Designing an antibody Fv against the PpiC domain of Shewanella SurA

The target is the PpiC domain of the chaperone SurA from Shewanella sp.: DVEYQIGHILIDVPNNPNSEQLEASSKRANAVLERLKSGEDFRRTAIASSSGPKALEGGIWDYMNINEMPTLFAEVINGAKKGDIIGPIKSGAGFHIIKIMD

The starting antibody, numbered sequentially along each chain, is: VH: QVQLVQSGAEVKKPGSSVKVSCKASGYTFTRSAINWVRQAPGQGLEWMGRIFIKKGNTDYNGKFKGRVTITADKSTSTAYMELSSLRSEDTAVYYCARLTLISPGDYYWGQGTLVTVSS VL: DIVMTQTPLSLPVTPGEPASISCRSSKSLNGMELVLDQYWYLQKPGQSPQLLIYQISDRFSGVPDRFSGSGSGTDFTLKISRVEAEDVGVYYCAQNEFLPLTFGGGTKVEIK

Predicted starting complex, target first:
Amino acid sequence: DVEYQIGHILIDVPNNPNSEQLEASSKRANAVLERLKSGEDFRRTAIASSSGPKALEGGIWDYMNINEMPTLFAEVINGAKKGDIIGPIKSGAGFHIIKIMD
Amino acid sequence: QVQLVQSGAEVKKPGSSVKVSCKASGYTFTRSAINWVRQAPGQGLEWMGRIFIKKGNTDYNGKFKGRVTITADKSTSTAYMELSSLRSEDTAVYYCARLTLISPGDYYWGQGTLVTVSS
Amino acid sequence: DIVMTQTPLSLPVTPGEPASISCRSSKSLNGMELVLDQYWYLQKPGQSPQLLIYQISDRFSGVPDRFSGSGSGTDFTLKISRVEAEDVGVYYCAQNEFLPLTFGGGTKVEIK
Repeated sequence: DVEYQIGHILIDVPNNPNSEQLEASSKRANAVLERLKSGEDFRRTAIASSSGPKALEGGIWDYMNINEMPTLFAEVINGAKKGDIIGPIKSGAGFHIIKIMD
Repeated sequence: QVQLVQSGAEVKKPGSSVKVSCKASGYTFTRSAINWVRQAPGQGLEWMGRIFIKKGNTDYNGKFKGRVTITADKSTSTAYMELSSLRSEDTAVYYCARLTLISPGDYYWGQGTLVTVSS
Repeated sequence: DIVMTQTPLSLPVTPGEPASISCRSSKSLNGMELVLDQYWYLQKPGQSPQLLIYQISDRFSGVPDRFSGSGSGTDFTLKISRVEAEDVGVYYCAQNEFLPLTFGGGTKVEIK
């Protein structure tokens, strides 16, 4: 019953990354997170930095029920409030940054 | 240190209900979902459902057709799983578990609770 | 529901030798094109399952580097480069991306 609209940024990692590659991607993700927390516009940041779906549209997803989201995302966004910026969250695809849009 | 400590073994008759508890410690209880997984003797693992503690919302495996109810008590940091209309094939070890990594040390299984359903 | 099919079901091993376990999902585990949520667990005799590998290839804290995971899409592999006596137990692959969460049938590794 709980629906969210999220903004999503992916900072990807190479396939089968070594520790150096993971560290580099992690640093890029943290830099993006710092820019967002300092007030940078999320949509513009996603266009500039995201490798994820909808990146060129500002990273904004359609409204989804929490149980329709990947479990990793569902766990971290459940109970979050509009405007919250969460991340970086690691997955096999890379590092994710999520903003609760609505 | 994170711990999930479950209630003790139970022997039940067919048609009755069982309620297994799972006491969490060593972390902020409301931060993470609690999952329930069972394992029949000599068999694999079967996910039953989960509860997101903060808002209390649940997801269930439809295989159980509404027989499972998962709840939590924030004041005691305890999650519960109740399985009704017990059948002999519900004989299993029931585990509570945190199954999603959010921070270091977040992943744990409880010790398991044997529920034996005998006719 | 996503079916996770493990092979072999039983794997007798000699200590010091390599071992390999395969897992195939009935649906690609690329998530919503973003999240790869395939895990490996070990259940040692008399114990609860413990996490070995998460997100296909990442070792959980404290897991020896003789364990490695790989794969993509529908095909996933757990390898043990040199099996030790303490590695006996049942290995399960799992997907934690789509509800319901599902596990493979298990692979029993034992010393022959």

All structures and binding effects described here are predicted by computer, not measured in a laboratory.

Light L36 rests on target G92, while light D37 grazes target T71 and L72. Would the light L36T and D37L mutant bind less well than the starting design? Yes, it is predicted to, so the start remains the working design. No reliable pose emerges to show why.

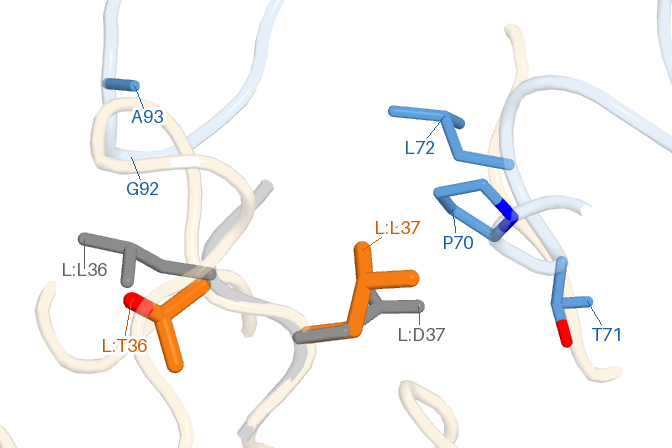
Light L36T and D37L are laid onto the earlier pose near target P70, T71, L72, G92 and A93, with old side chains gray, new ones orange and target residues blue. In every panel, a dashed line is a polar contact in that particular model; the discussion ignores those that don't recur across predictions.

Heavy I102 contacts target E75 and V76, light V35 meets target P70 and F73, and light L99 brushes target N67. If we make heavy I102V with light V35L and L99Y, do we lose affinity? Yes, predicted affinity falls. The mutant's placement is uncertain, leaving the cause open.

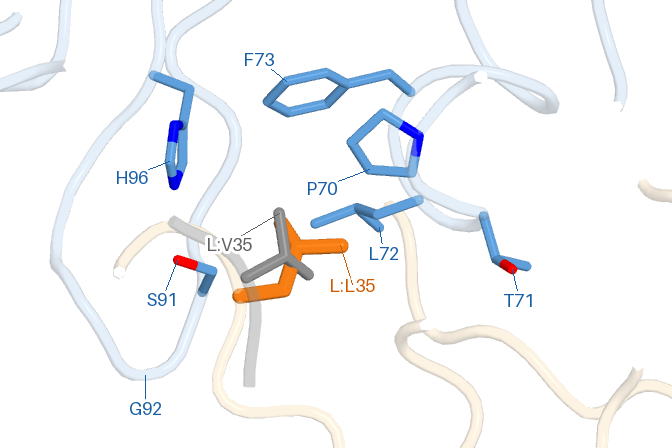
Light V35L is shown near target P70, L72 and F73.

Light Q55 hydrogen-bonds to target K90 and lies against target S91, while light L99 skims target N67. What is the binding consequence of light Q55G with L99Q? Predicted binding is reduced. There is no dependable pose, but glycine cannot make side-chain hydrogen bonds, which may contribute.

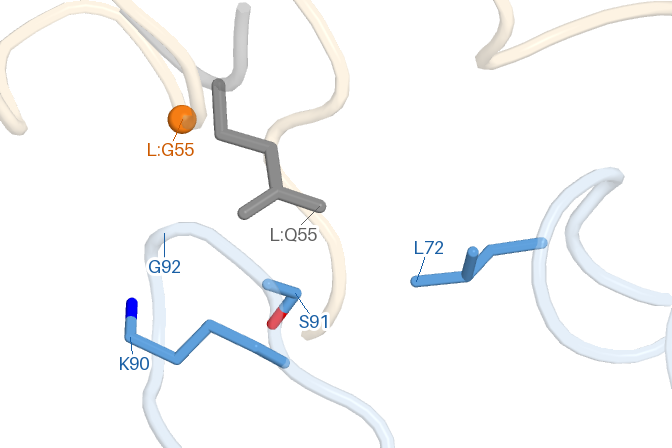
Light Q55G is shown near target K90, S91 and G92.

Heavy R50 grazes target N67 and T71, heavy I102 contacts target E75 and V76, and light N96 touches target T71, bonding through its own backbone. How would heavy R50F and I102N with light N96Q change engagement? They weaken modelled engagement. No clear pose results, though losing isoleucine's nonpolar packing is one plausible cost.

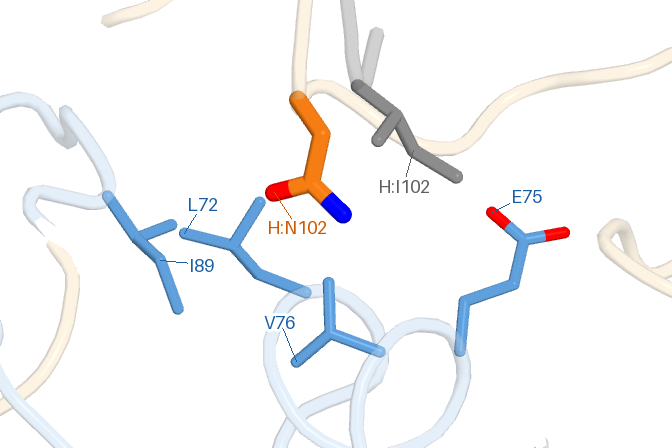
Heavy I102N is shown near target E75, V76 and I89.

Heavy R31 brushes target E75, and heavy F52 covers target A74, E75 and N78. Light L34 meets target H8, P53 and W61, and its backbone bonds to target S91. How does the heavy R31L, heavy F52W and light L34I mutant compare with the working design? Its predicted affinity falls short. It cannot be placed reliably, so crowding by tryptophan is only a guess.

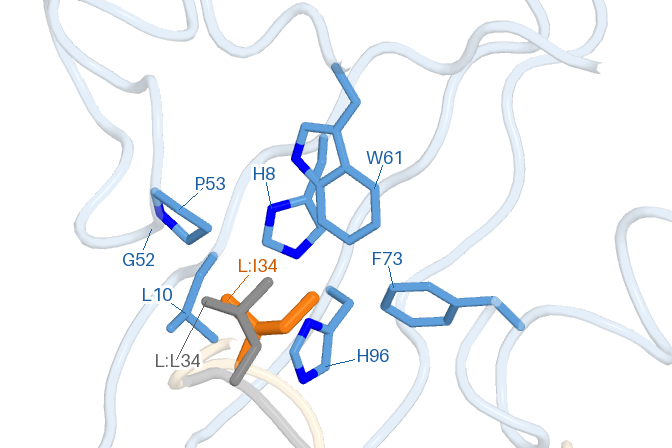
Light L34I is shown near target H8, L10, P53 and W61.

Heavy F52 still covers target A74, E75 and N78, while light E33 has no lasting contact. Would heavy F52L with light E33I bind less well? No, it is predicted to bind better and becomes the working design. Heavy L52 meets target I66 and N78, and light I33 reaches target W61 and P70. Light-chain packing extends to target L10 and A93, although some heavy-chain contacts with target E75 disappear. Replacing a charge with a hydrocarbon beside tryptophan and proline rings probably helps, but neither mutation is tested alone.

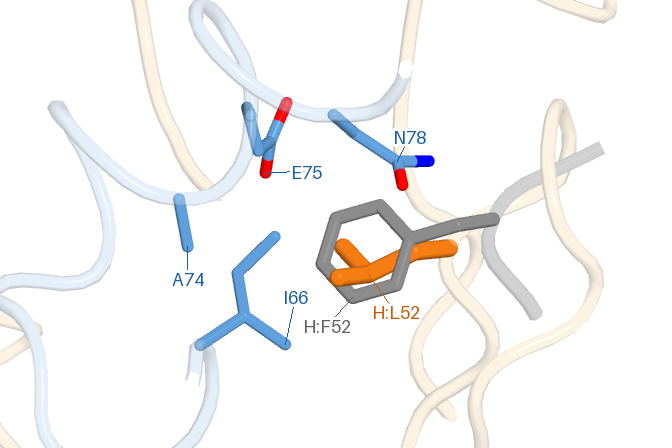
Heavy F52L is shown near target I66, A74, E75 and N78.

Heavy R50 skims target I66, N67, T71 and A74, and light F98 rests on target P70. Do we lose affinity with heavy R50H and light F98W? Yes, computed affinity drops. Light W98 adds target M69, but heavy H50 makes no steady contact, and heavy D59 loses its hydrogen bond to target N67. The arginine may help position that aspartate.

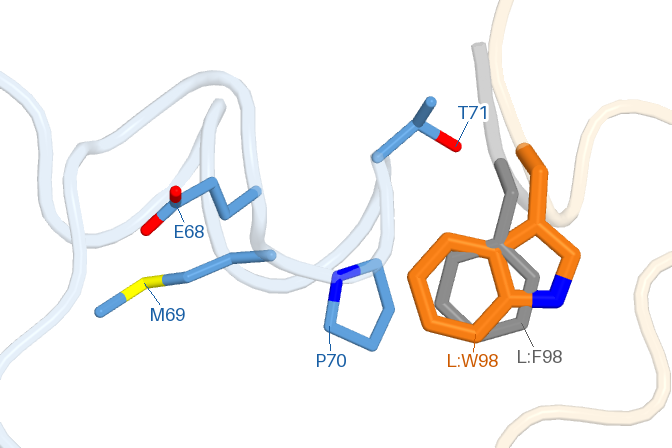
Light F98W is shown near target M69 and P70.

Light N96 and E97 both hydrogen-bond to target T71 through their backbones. What do light N96L and E97Q mean for binding? Predicted binding is enhanced, and both are kept. Those bonds persist, and the light V35 backbone gains bonds to target S91 and G92, while heavy A33 loses its bond to target E75. The new side chains may act indirectly, by settling the neighbouring loop.

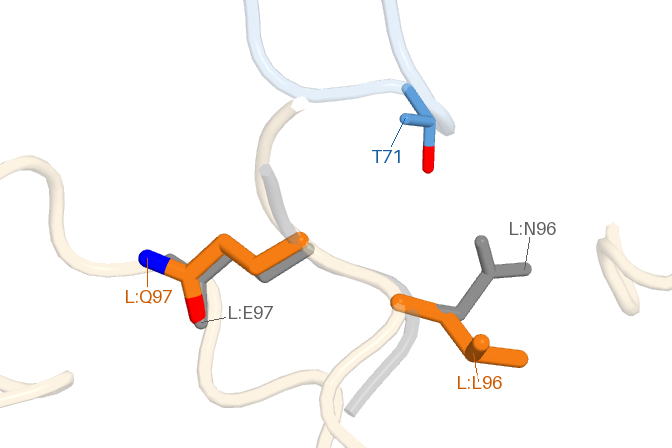
Light N96L and E97Q are shown with target T71.

Heavy A33 sits against target E75, and light L99 against target N67 and T71. How would heavy A33R with light L99H alter engagement? It weakens greatly in the prediction. No trustworthy pose remains. Arginine might seem to suit a nearby glutamate, but it may not fit here, and histidine may spoil the leucine's packing.

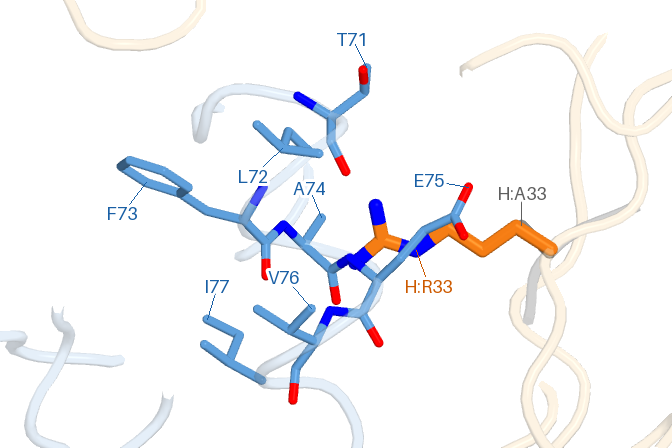
Heavy A33R is laid onto the earlier pose near target A74, E75 and V76.

Light L36 lies on target G92 and A93, and the light L96 backbone bonds to target T71. How does light L36F with L96Y measure up to the working design? Its expected affinity is lower. Both positions keep their partners, so the contacts do not explain the loss.

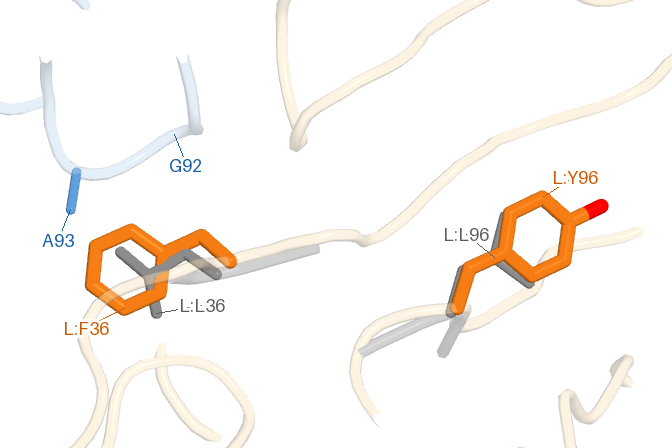
Light L36F and L96Y are shown with target G92 and A93.

Heavy A33 touches target E75, heavy N57 grazes target I66 and N78, and light F98 covers target M69 and P70. Would heavy A33I and N57L with light F98M bind less well? No, predicted binding improves, and all three carry forward. Heavy I33 adds target A74, heavy L57 brushes target Y4 and I66, and light M98 adds target E68. The backbones of heavy T30, S32 and K54 gain hydrogen bonds to target N78, suggesting that the nonpolar replacements together seat the heavy loops better.

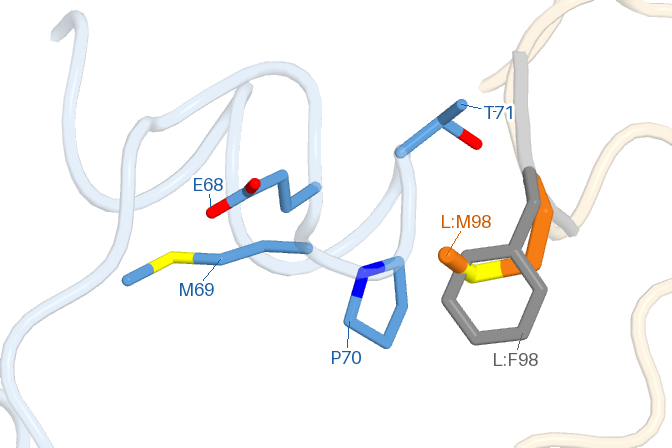
Light F98M is shown near target E68, M69 and P70.

Heavy S103 and G105 make no steady contact with the target. If we make heavy S103N and G105E, do we lose affinity? No, we gain predicted affinity, and both join the working design. Neither new residue holds a contact. Heavy L101 now meets target L72, while losses include the salt bridge from heavy R98 to target E75. The contacts give no clear explanation, though the loop's shape may change.

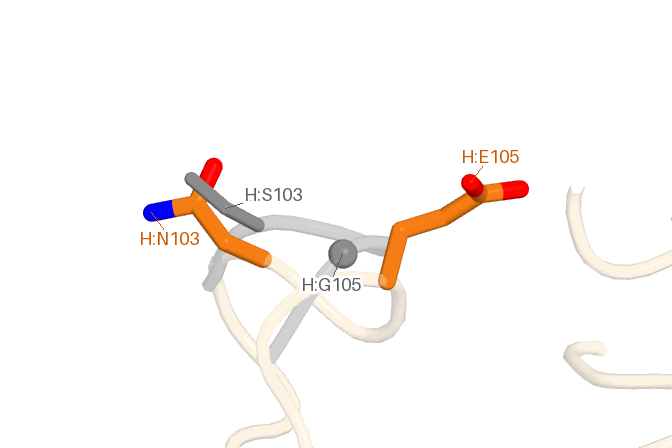
Heavy S103N and G105E are shown, with no target residue close enough to draw.

Heavy R50 lightly touches target I66, N67, T71 and A74, and light D58 forms a salt bridge with target K90. What follows for binding from heavy R50N with light D58Y? Predicted binding is sharply reduced. Heavy N50 has no lasting contact, and light Y58 lies against target K90 and G92 without pairing charges. Hydrogen bonds from light Q55 to target K90 and from heavy L101 to target E75 also vanish. Packing probably cannot replace these polar links, though losing the arginine may matter too.

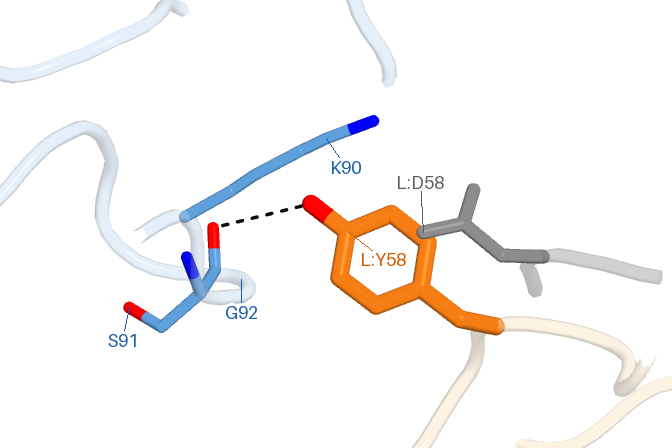
Light D58Y is shown near target K90, S91 and G92.

Heavy I102 contacts target E75, V76 and I89, and light I33 meets target W61, P70 and F73. How would heavy I102K with light I33W affect engagement? Modelled engagement weakens. Heavy K102 keeps the backbone bond to target E75 but loses packing there. Light W33 adds target H8 and M64, yet light V35 loses its bonds to target S91 and G92. The bulky ring may gain its contacts by displacing its loop.

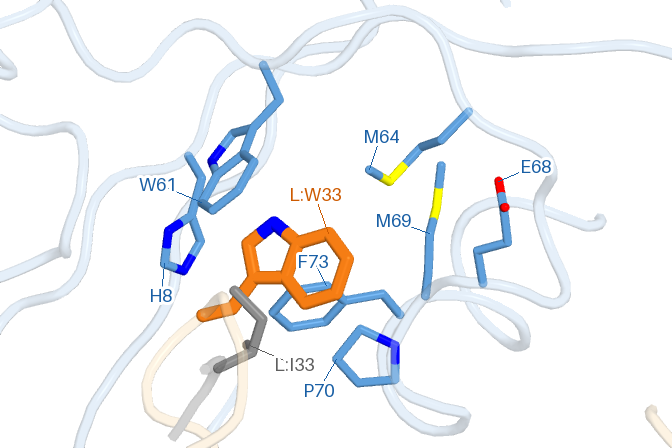
Light I33W is shown near target H8, W61, M64, P70 and F73.

Heavy D59 hydrogen-bonds to target N67, heavy I102 lies on target E75, V76 and I89, and light I33 on target W61, P70 and F73. How does heavy D59N and I102N with light I33L compare with the working design? It falls short in predicted affinity. Heavy N59 touches target N67 without bonding, heavy N102 trades its packing for a side-chain hydrogen bond to target E75, and light L33 loses target F73. The new bond probably cannot repay these losses.

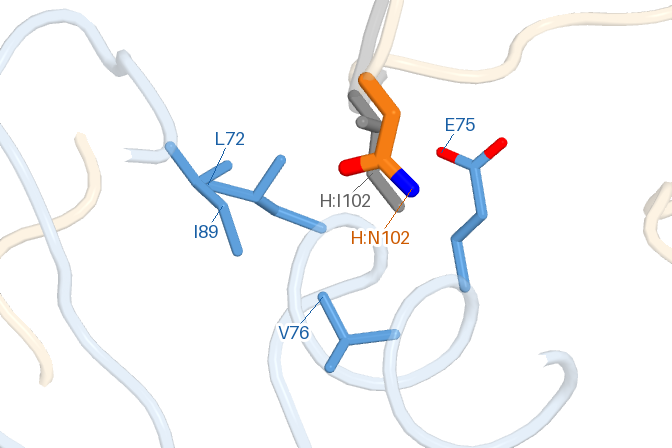
Heavy I102N is shown near target L72, E75, V76 and I89.

Heavy L52 rests on target I66 and N78, and light L36 on target G92 and A93. Would heavy L52E with light L36I bind less well? Yes, it is predicted to bind far less well. No reliable pose emerges. Placing a charge against target I66 could be costly, and isoleucine's branching may also fit poorly at light 36.

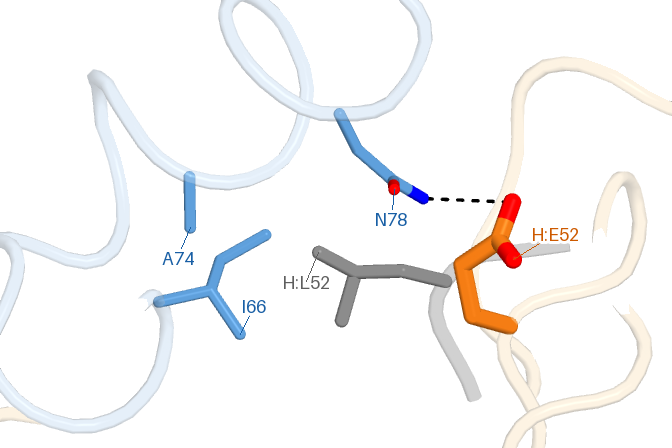
Heavy L52E is shown near target I66, A74 and N78.

The best design carries heavy A33I, F52L, N57L, S103N and G105E with light E33I, N96L, E97Q and F98M. It is predicted to bind far better than the start, with a confidently modelled interface. Its sequence is: VH: QVQLVQSGAEVKKPGSSVKVSCKASGYTFTRSIINWVRQAPGQGLEWMGRILIKKGLTDYNGKFKGRVTITADKSTSTAYMELSSLRSEDTAVYYCARLTLINPEDYYWGQGTLVTVSS VL: DIVMTQTPLSLPVTPGEPASISCRSSKSLNGMILVLDQYWYLQKPGQSPQLLIYQISDRFSGVPDRFSGSGSGTDFTLKISRVEAEDVGVYYCAQLQMLPLTFGGGTKVEIK

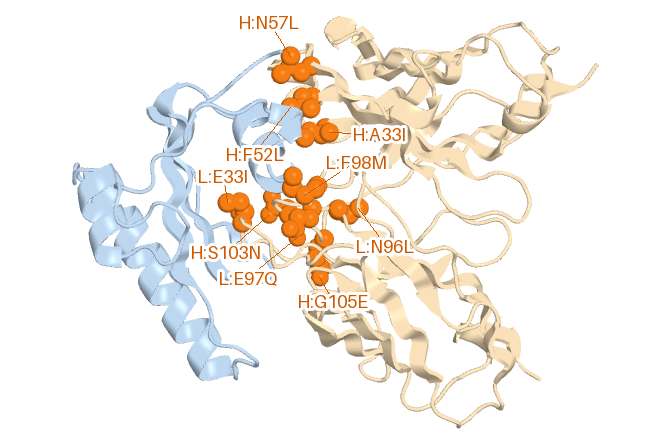
The whole final complex shows the target in pale blue and the antibody in pale orange, with side chains that differ from the start as orange spheres.

For this target, the predictions favor medium-sized nonpolar side chains at the main packing sites. On the light chain, these are I33 against target W61, P70 and F73, L36 against target G92 and A93, M98 against target M69 and P70, and L99 against target N67 and T71. On the heavy chain, they are I33 against target E75, L52 and L57 around target I66, and I102 against target V76 and I89.

The predictions also favor keeping the polar anchors: light Q55 and D58 at target K90, heavy D59 at target N67, heavy T100 at target E75, and backbone bonds to target T71, E75, N78, S91 and G92. They disfavor charges at heavy 33, 52 and 102, asparagine at heavy 102, large aromatic replacements in the light loops, and replacing heavy R50. Because every mutant combines changes, these single-position preferences remain inferences.